Student: The target is a tetratricopeptide repeat protein from Shewanella, possibly just one domain of it, and the binder is a 93-residue minibinder.

Target: MADYNVDYLLVADINKGQKLAEKNPDDPLVLLGLAQSYIDGGLYKDAIETLDQLLVINSENTEALGLKASSMYYRDGRVINMDTSLVIARALTLHHEELNTRLLIANDAYLNGNYQKAIDNWNIVLTNKVQVFNRDAINFAIEKSKQKLTQVGFD

Starting binder: MSAEDLSPGERDEIVRELAREGAEFVYEELGLKEPPSDPFVSIAYSALVQSPRLLDELIALVREGDSPEGKRAREALFRRKVNANPDLWEILA

Predicted structure:
Amino acid sequence: MADYNVDYLLVADINKGQKLAEKNPDDPLVLLGLAQSYIDGGLYKDAIETLDQLLVINSENTEALGLKASSMYYRDGRVINMDTSLVIARALTLHHEELNTRLLIANDAYLNGNYQKAIDNWNIVLTNKVQVFNRDAINFAIEKSKQKLTQVGFD
Amino acid sequence: MSAEDLSPGERDEIVRELAREGAEFVYEELGLKEPPSDPFVSIAYSALVQSPRLLDELIALVREGDSPEGKRAREALFRRKVNANPDLWEILA
């Protein structure tokens, strides 16, 4: 019980979010907050279940779709399978620059050595005008990928 | 009380120290022996600023004093950022 690595504040936030969702099962802000708390804890299965509830209320919530795709990816061991691909496609049809979806594609591409694909998708993130993200992180990731392309002989 | 409130400058100094600590946490988790690069620390700083609730929790832990228990609590909070986007931090390091 005295586990010094336990994030007790996050556990409290999850418990509070669960109670709020029980009282307000149709409030998308409550559901999004709870899903984010689950993601912060690495509880991707629970995040997906919460995001599915949100998507029943608003099936075109692009942030929820992007978070769902990302959570499915980590739940499944860093793979983009057919089910995840369908969620990605839906998110990008509704919002071409959707942050979580584009980050998922770019990061997966980088980790698989597809550096140009990673760059292309991070460049799309940089065009996003509605979601907040760390521009310096994205620019740095692009630069690292360009260096990788140079190392494999692309000029 | 209000006499215990941080000035903006004092708060920013704590945030910069937390950014370095968080960056060092990520490097340690990845098994990297070198200190984090300045660009990586700057990115960690930006990430904390963009997460004000998490940052407030971290600042509260710093203000409770220097202890091994406090450090472990801050590391649990840094792990939230890693869990939210695990691959990005590996790529950036």

What is the site like?

Tutor: It is mostly helical. The target offers an acidic stretch at D7, D13 and D40, a patch around Y74, R78 and L111, and a largely nonpolar surface at Y110, W122, A137 and F140, beside N134 and D136. All structures and outcomes here are computed, and no experiment backs them.

Student: The first mutant changes the binder from S to P at position 46, E to R at 57 and R to L at 79.

Tutor: S46 grazes the target's N134 and D136, E57 rests on its L9 near the like-charged D13, and R79 brushes its D40. The mutant comes out far behind in the prediction. R57 hydrogen-bonds to target Y8, but the binder shifts and loses hydrogen bonds to F133 and N134. Proline may distort the second helix.

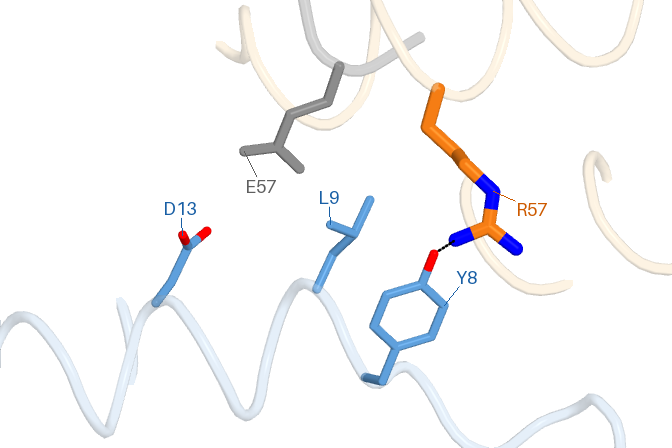
E to R at 57 near target Y8, L9 and D13, with the old side chain gray, the new orange and the target's residues blue. These views use one predicted model apiece and draw its polar contacts as dashes; the text follows the consensus of the predictions, so the two can differ.

Student: What about A to G at 76 and A to R at 84?

Tutor: A76 lies against target D7, while A84 just reaches Q36, I39 and D40. This is expected to be a stronger binder, and becomes the baseline. G76 has no lasting contact, but R84 packs against Q36 and forms a salt bridge with D40. The longer reach plausibly helps, though the glycine may contribute.

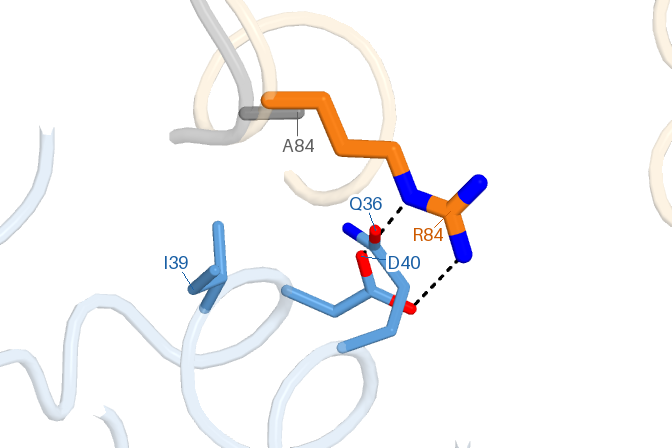
A to R at 84, with target Q36, I39 and D40.

Student: And N to R at 83 with R to H at 84?

Tutor: N83 hydrogen-bonds to the backbone of target D40, and R84 pairs with its charge. The mutant falls behind in the prediction. R83 bonds to the D40 and G41 backbone, and H84 replaces the salt bridge with a hydrogen bond. The contacts offer no clear explanation.

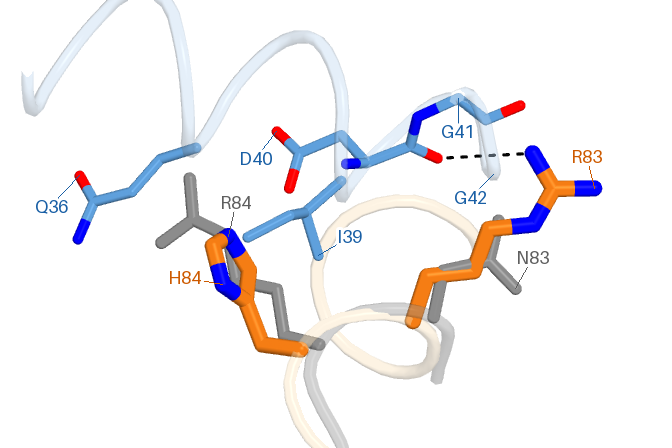
N to R at 83 and R to H at 84, with target Q36 and I39 through G42.

Student: Next come A to S at 47, R to A at 84 and N to Q at 85.

Tutor: A47 skims target N134, R84 holds D40, and N85 hydrogen-bonds to N107. The prediction is about level, so the baseline stays. The salt bridge goes, S47 still only skims N134, and Q85 leans on target L103. Either the bridge is dispensable or other changes compensate.

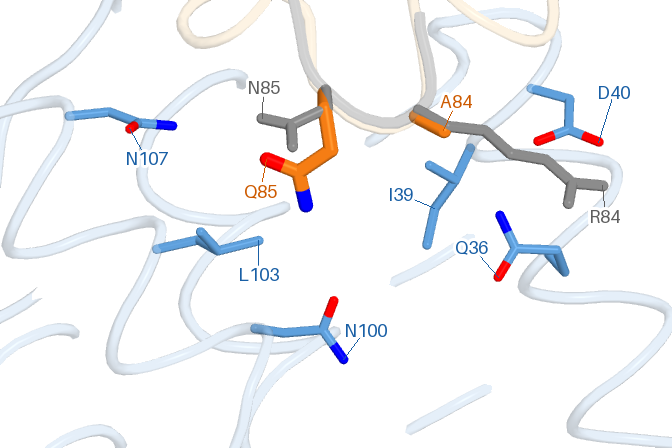
R to A at 84 and N to Q at 85, with target Q36, I39, D40, N100, L103 and N107.

Student: How about R to N at 80 and A to E at 93?

Tutor: R80 lies across target L10 and D40 and forms a salt bridge with D13; A93 hardly meets K144. A much weaker binder is expected. N80 reaches only the D40 backbone, E93 gains nothing, and the binder moves. The long, positive arginine probably anchors it on this acidic stretch.

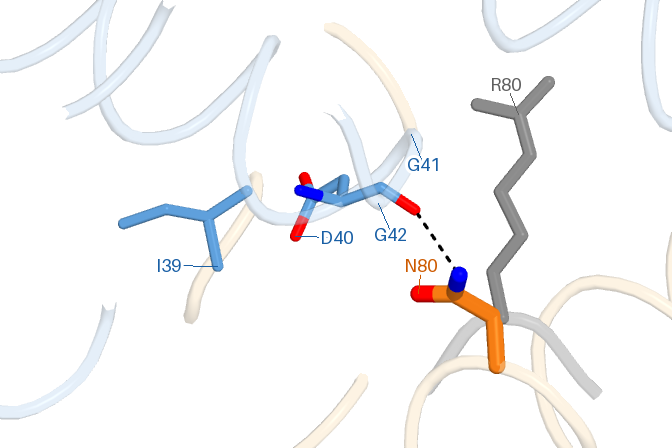
R to N at 80, with the old binder laid onto the new pose, near target I39 through G42.

Student: E to F at 64 and E to L at 90?

Tutor: E64 makes no regular contact, while E90 forms a salt bridge with target R78. This pair comes out behind in the prediction. F64 stays off the target and L90 merely brushes its L111, so the lost charge pair is the likelier cause.

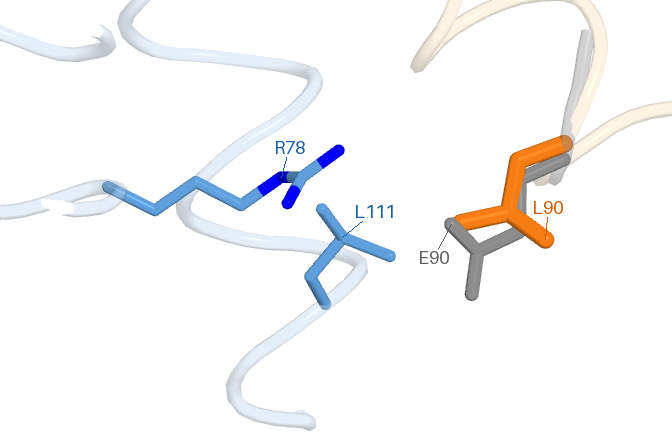
E to L at 90, with target R78 and L111.

Student: Take S to N at 46 and E to M at 64.

Tutor: In this baseline S46 hydrogen-bonds to target D136, and E64 is clear of the interface. The prediction puts the mutant far behind. Yet N46 keeps that bond and M64 makes no lasting contact, leaving the size of the drop unexplained.

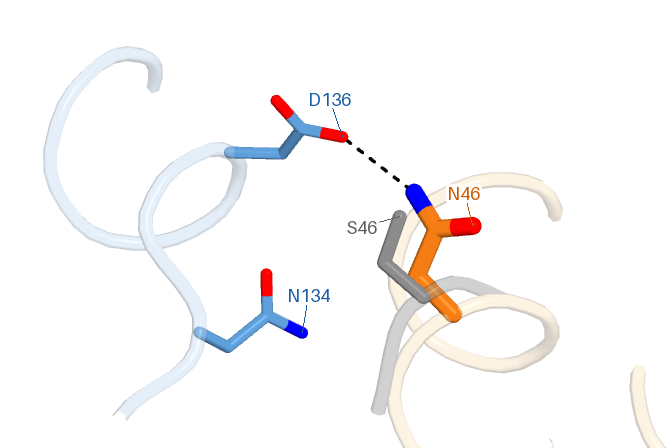
S to N at 46, with target N134 and D136.

Student: What happens with E to L at 64, A to V at 73 and R to K at 84?

Tutor: Of these, only R84 engages the target, at Q36 and D40. The mutant is expected to be a weaker binder. L64 stays away and V73 reaches target L9. K84 keeps the salt bridge but loses the packing, and binder N85 lets go of N107. Positive charge at 84 seems insufficient by itself.

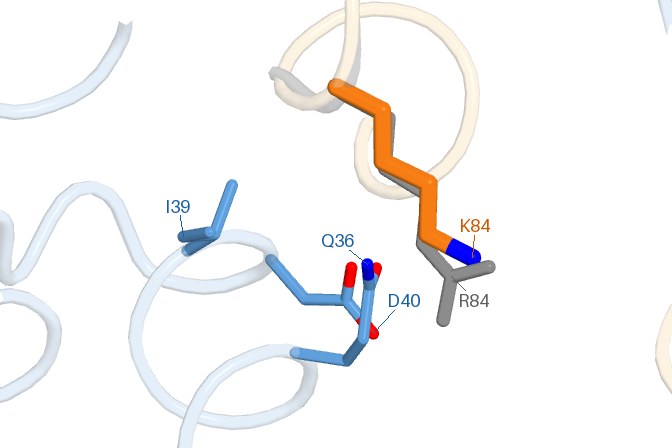
R to K at 84, with target Q36, I39 and D40.

Student: And R to K at 72 with L to F at 92?

Tutor: R72 has no stable partner here. L92 sits against target A137, F140 and A141, its backbone bonded to K144. This one trails far behind in the prediction. K72 meets target Y4, but F92 loses A141 and K144. The rigid ring probably fits this surface less well than leucine.

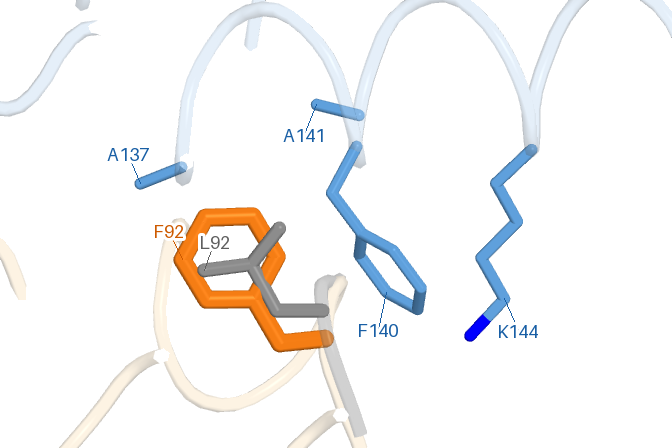
L to F at 92, with target A137, F140, A141 and K144.

Student: Now E to Q at 57, E to F at 64 and D to V at 87.

Tutor: E57 grazes target L9 and E64 has no partner. D87 lies among target Y74, R78, N107 and L111, with a hydrogen bond to Y74 and a salt bridge to R78. The mutant comes out ahead in the prediction, and all three edits enter the baseline. Q57 and F64 contact little or nothing. V87 loses the bridge but keeps the packing and makes a backbone bond to Y74, while binder N83 and N85 gain bonds to target Y44 and Y74. Valine may be easier to bury here than a charge.

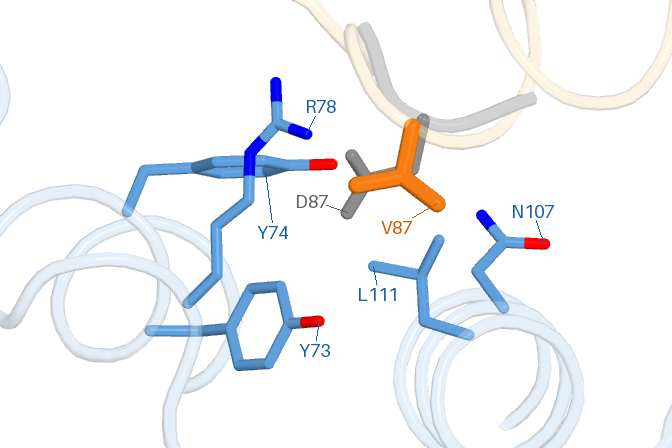
D to V at 87, with target Y73, Y74, R78, N107 and L111.

Student: What of I to L at 43, L to F at 77 and I to T at 91?

Tutor: I43 covers target D136, A137 and F140, with a backbone bond to N134. L77 brushes D7, and I91 nestles against N107, Y110 and W122. The result is expected to be a far weaker binder. L43 loses the backbone bond, F77 finds no partner, and T91 gives up N107 and W122. Threonine is probably too small and polar for that aromatic patch, though the blame may be shared.

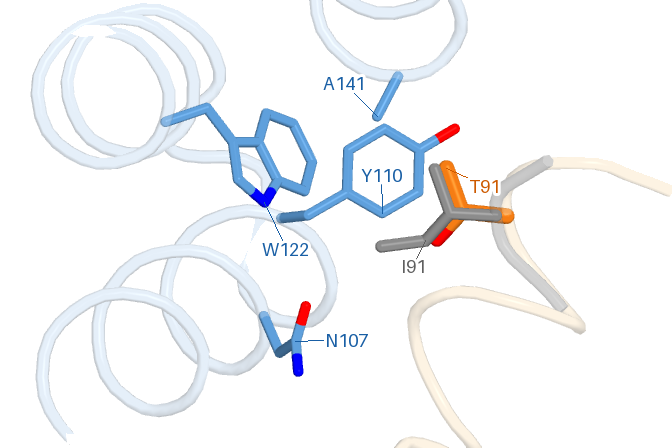
I to T at 91, with target N107, Y110, W122 and A141.

Student: Then R to A at 72 and V to D at 87?

Tutor: R72 now rests on target Y4, and V87 fills the patch by Y74. The prediction places this mutant behind. A72 scarcely reaches Y4. D87 regains the bridge to R78, but the bonds just gained by binder N83 and N85 disappear. That supports valine at 87, without isolating it.

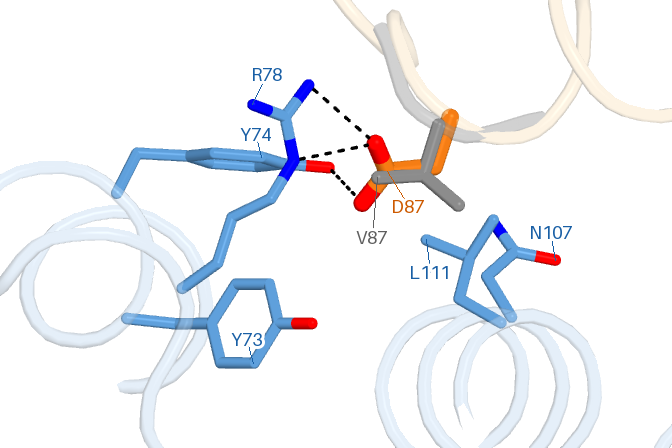
V to D at 87, with target Y73, Y74, R78, N107 and L111.

Student: How do I to F at 43 and P to I at 86 fare?

Tutor: I43 packs beside target F140 and bonds to N134; P86 lies on Y74. A weaker binder is expected. Both replacements keep the packing, and I86 adds a backbone bond to Y74. But F43, like leucine, loses the N134 bond, suggesting that isoleucine's shape positions the backbone best.

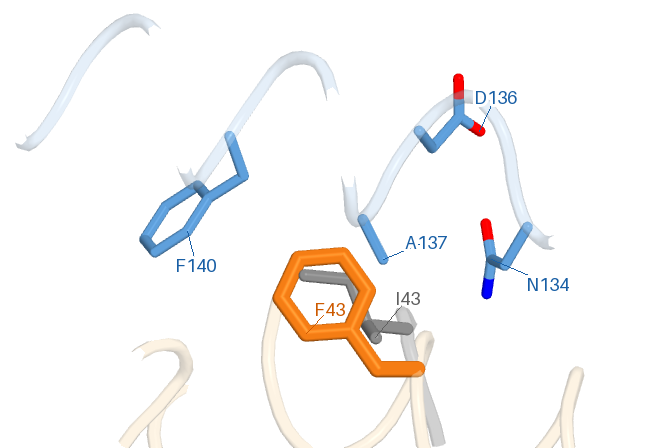
I to F at 43, with target N134, D136, A137 and F140.

Student: Consider A to S at 47 with R to T at 84.

Tutor: A47 lightly touches target N134, and R84 meets Q36 and D40. The mutant lands far behind in the prediction, with no reliable placement from which to read contacts. S47 appeared earlier in a level mutant, so suspicion falls on threonine, whose branching can strain a helix.

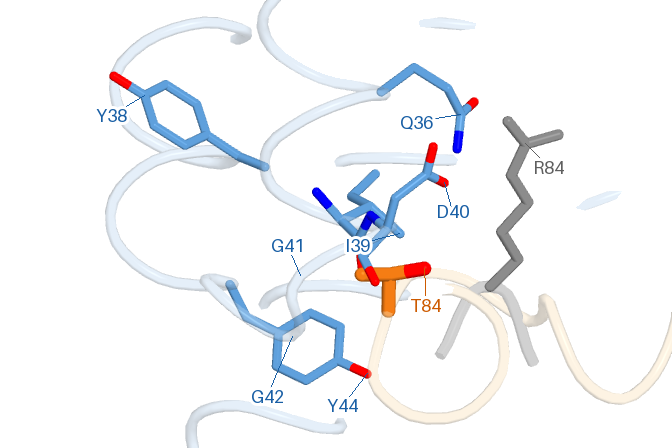
R to T at 84, with the mutant laid onto the earlier design's pose, near target Q36, Y38 through G42 and Y44.

Student: And Q to V at 50 with P to D at 86?

Tutor: Q50 hydrogen-bonds to the target's F133 backbone and touches N134, while P86 rests on Y74. This is expected to be a much weaker binder. V50 contacts V132 instead, and D86 hardly reaches Y74. Valine's side chain cannot hydrogen-bond and aspartate is a poor partner for an aromatic face, so either could be responsible.

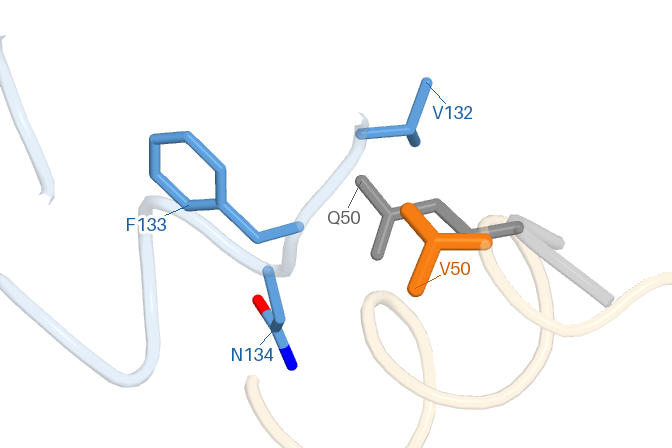
Q to V at 50, with target V132, F133 and N134.

Student: What about A to E at 47 and R to Q at 84?

Tutor: A47 is at the fringe of target N134; R84 packs on Q36 and bridges to D40. The mutant moves ahead in the prediction and becomes the baseline. E47 hydrogen-bonds to N134, and Q84 to D40. The added bond at 47 may be the gain, with neutral glutamine sufficing at 84.

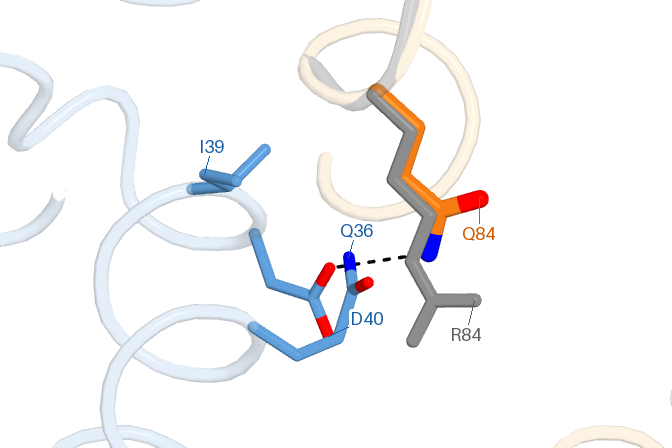
R to Q at 84, with target Q36, I39 and D40.

Student: Which design is best overall?

Tutor: That last one, which carries E47, Q57, F64, G76, Q84 and V87. It is expected to be a far stronger binder than the start, with a confidently predicted interface.

Final binder: MSAEDLSPGERDEIVRELAREGAEFVYEELGLKEPPSDPFVSIAYSELVQSPRLLDQLIALVRFGDSPEGKRAREGLFRRKVNQNPVLWEILA

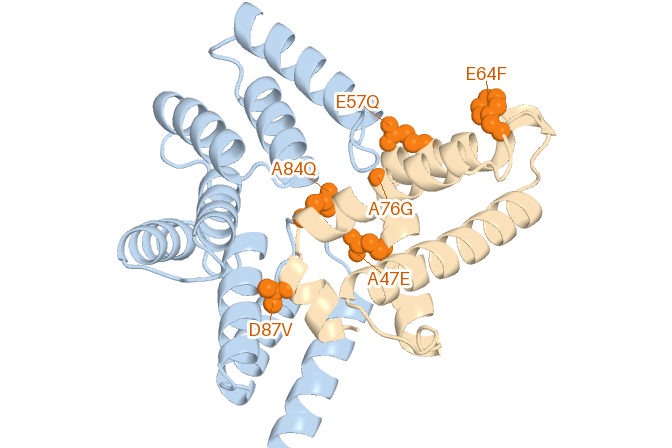
The whole final complex, with the target pale blue, the binder pale orange and side chains that differ from the start as orange spheres.

Student: So what does this target want?

Tutor: Edits came in groups, so each preference is an inference. The predictions favor an aliphatic core on the binder: I43 and L92 around target F140, I91 against Y110 and W122, and V87 beside Y74 and L111. Prolines at 39 and 86 lie on the rings of F140 and Y74.

Around that core, they favor R80 for the target's D7 and D13, E90 for its R78, and hydrogen-bonding side chains: S46 for D136, E47 for N134, and N83 and Q84 for D40. Glutamine also seems preferable to valine at 50.

They argue against aromatic rings at 43 or 92, short polar residues at 80 or 91, aspartate at 86 or 87, threonine at 84, and replacing the serine at 46 with proline or asparagine.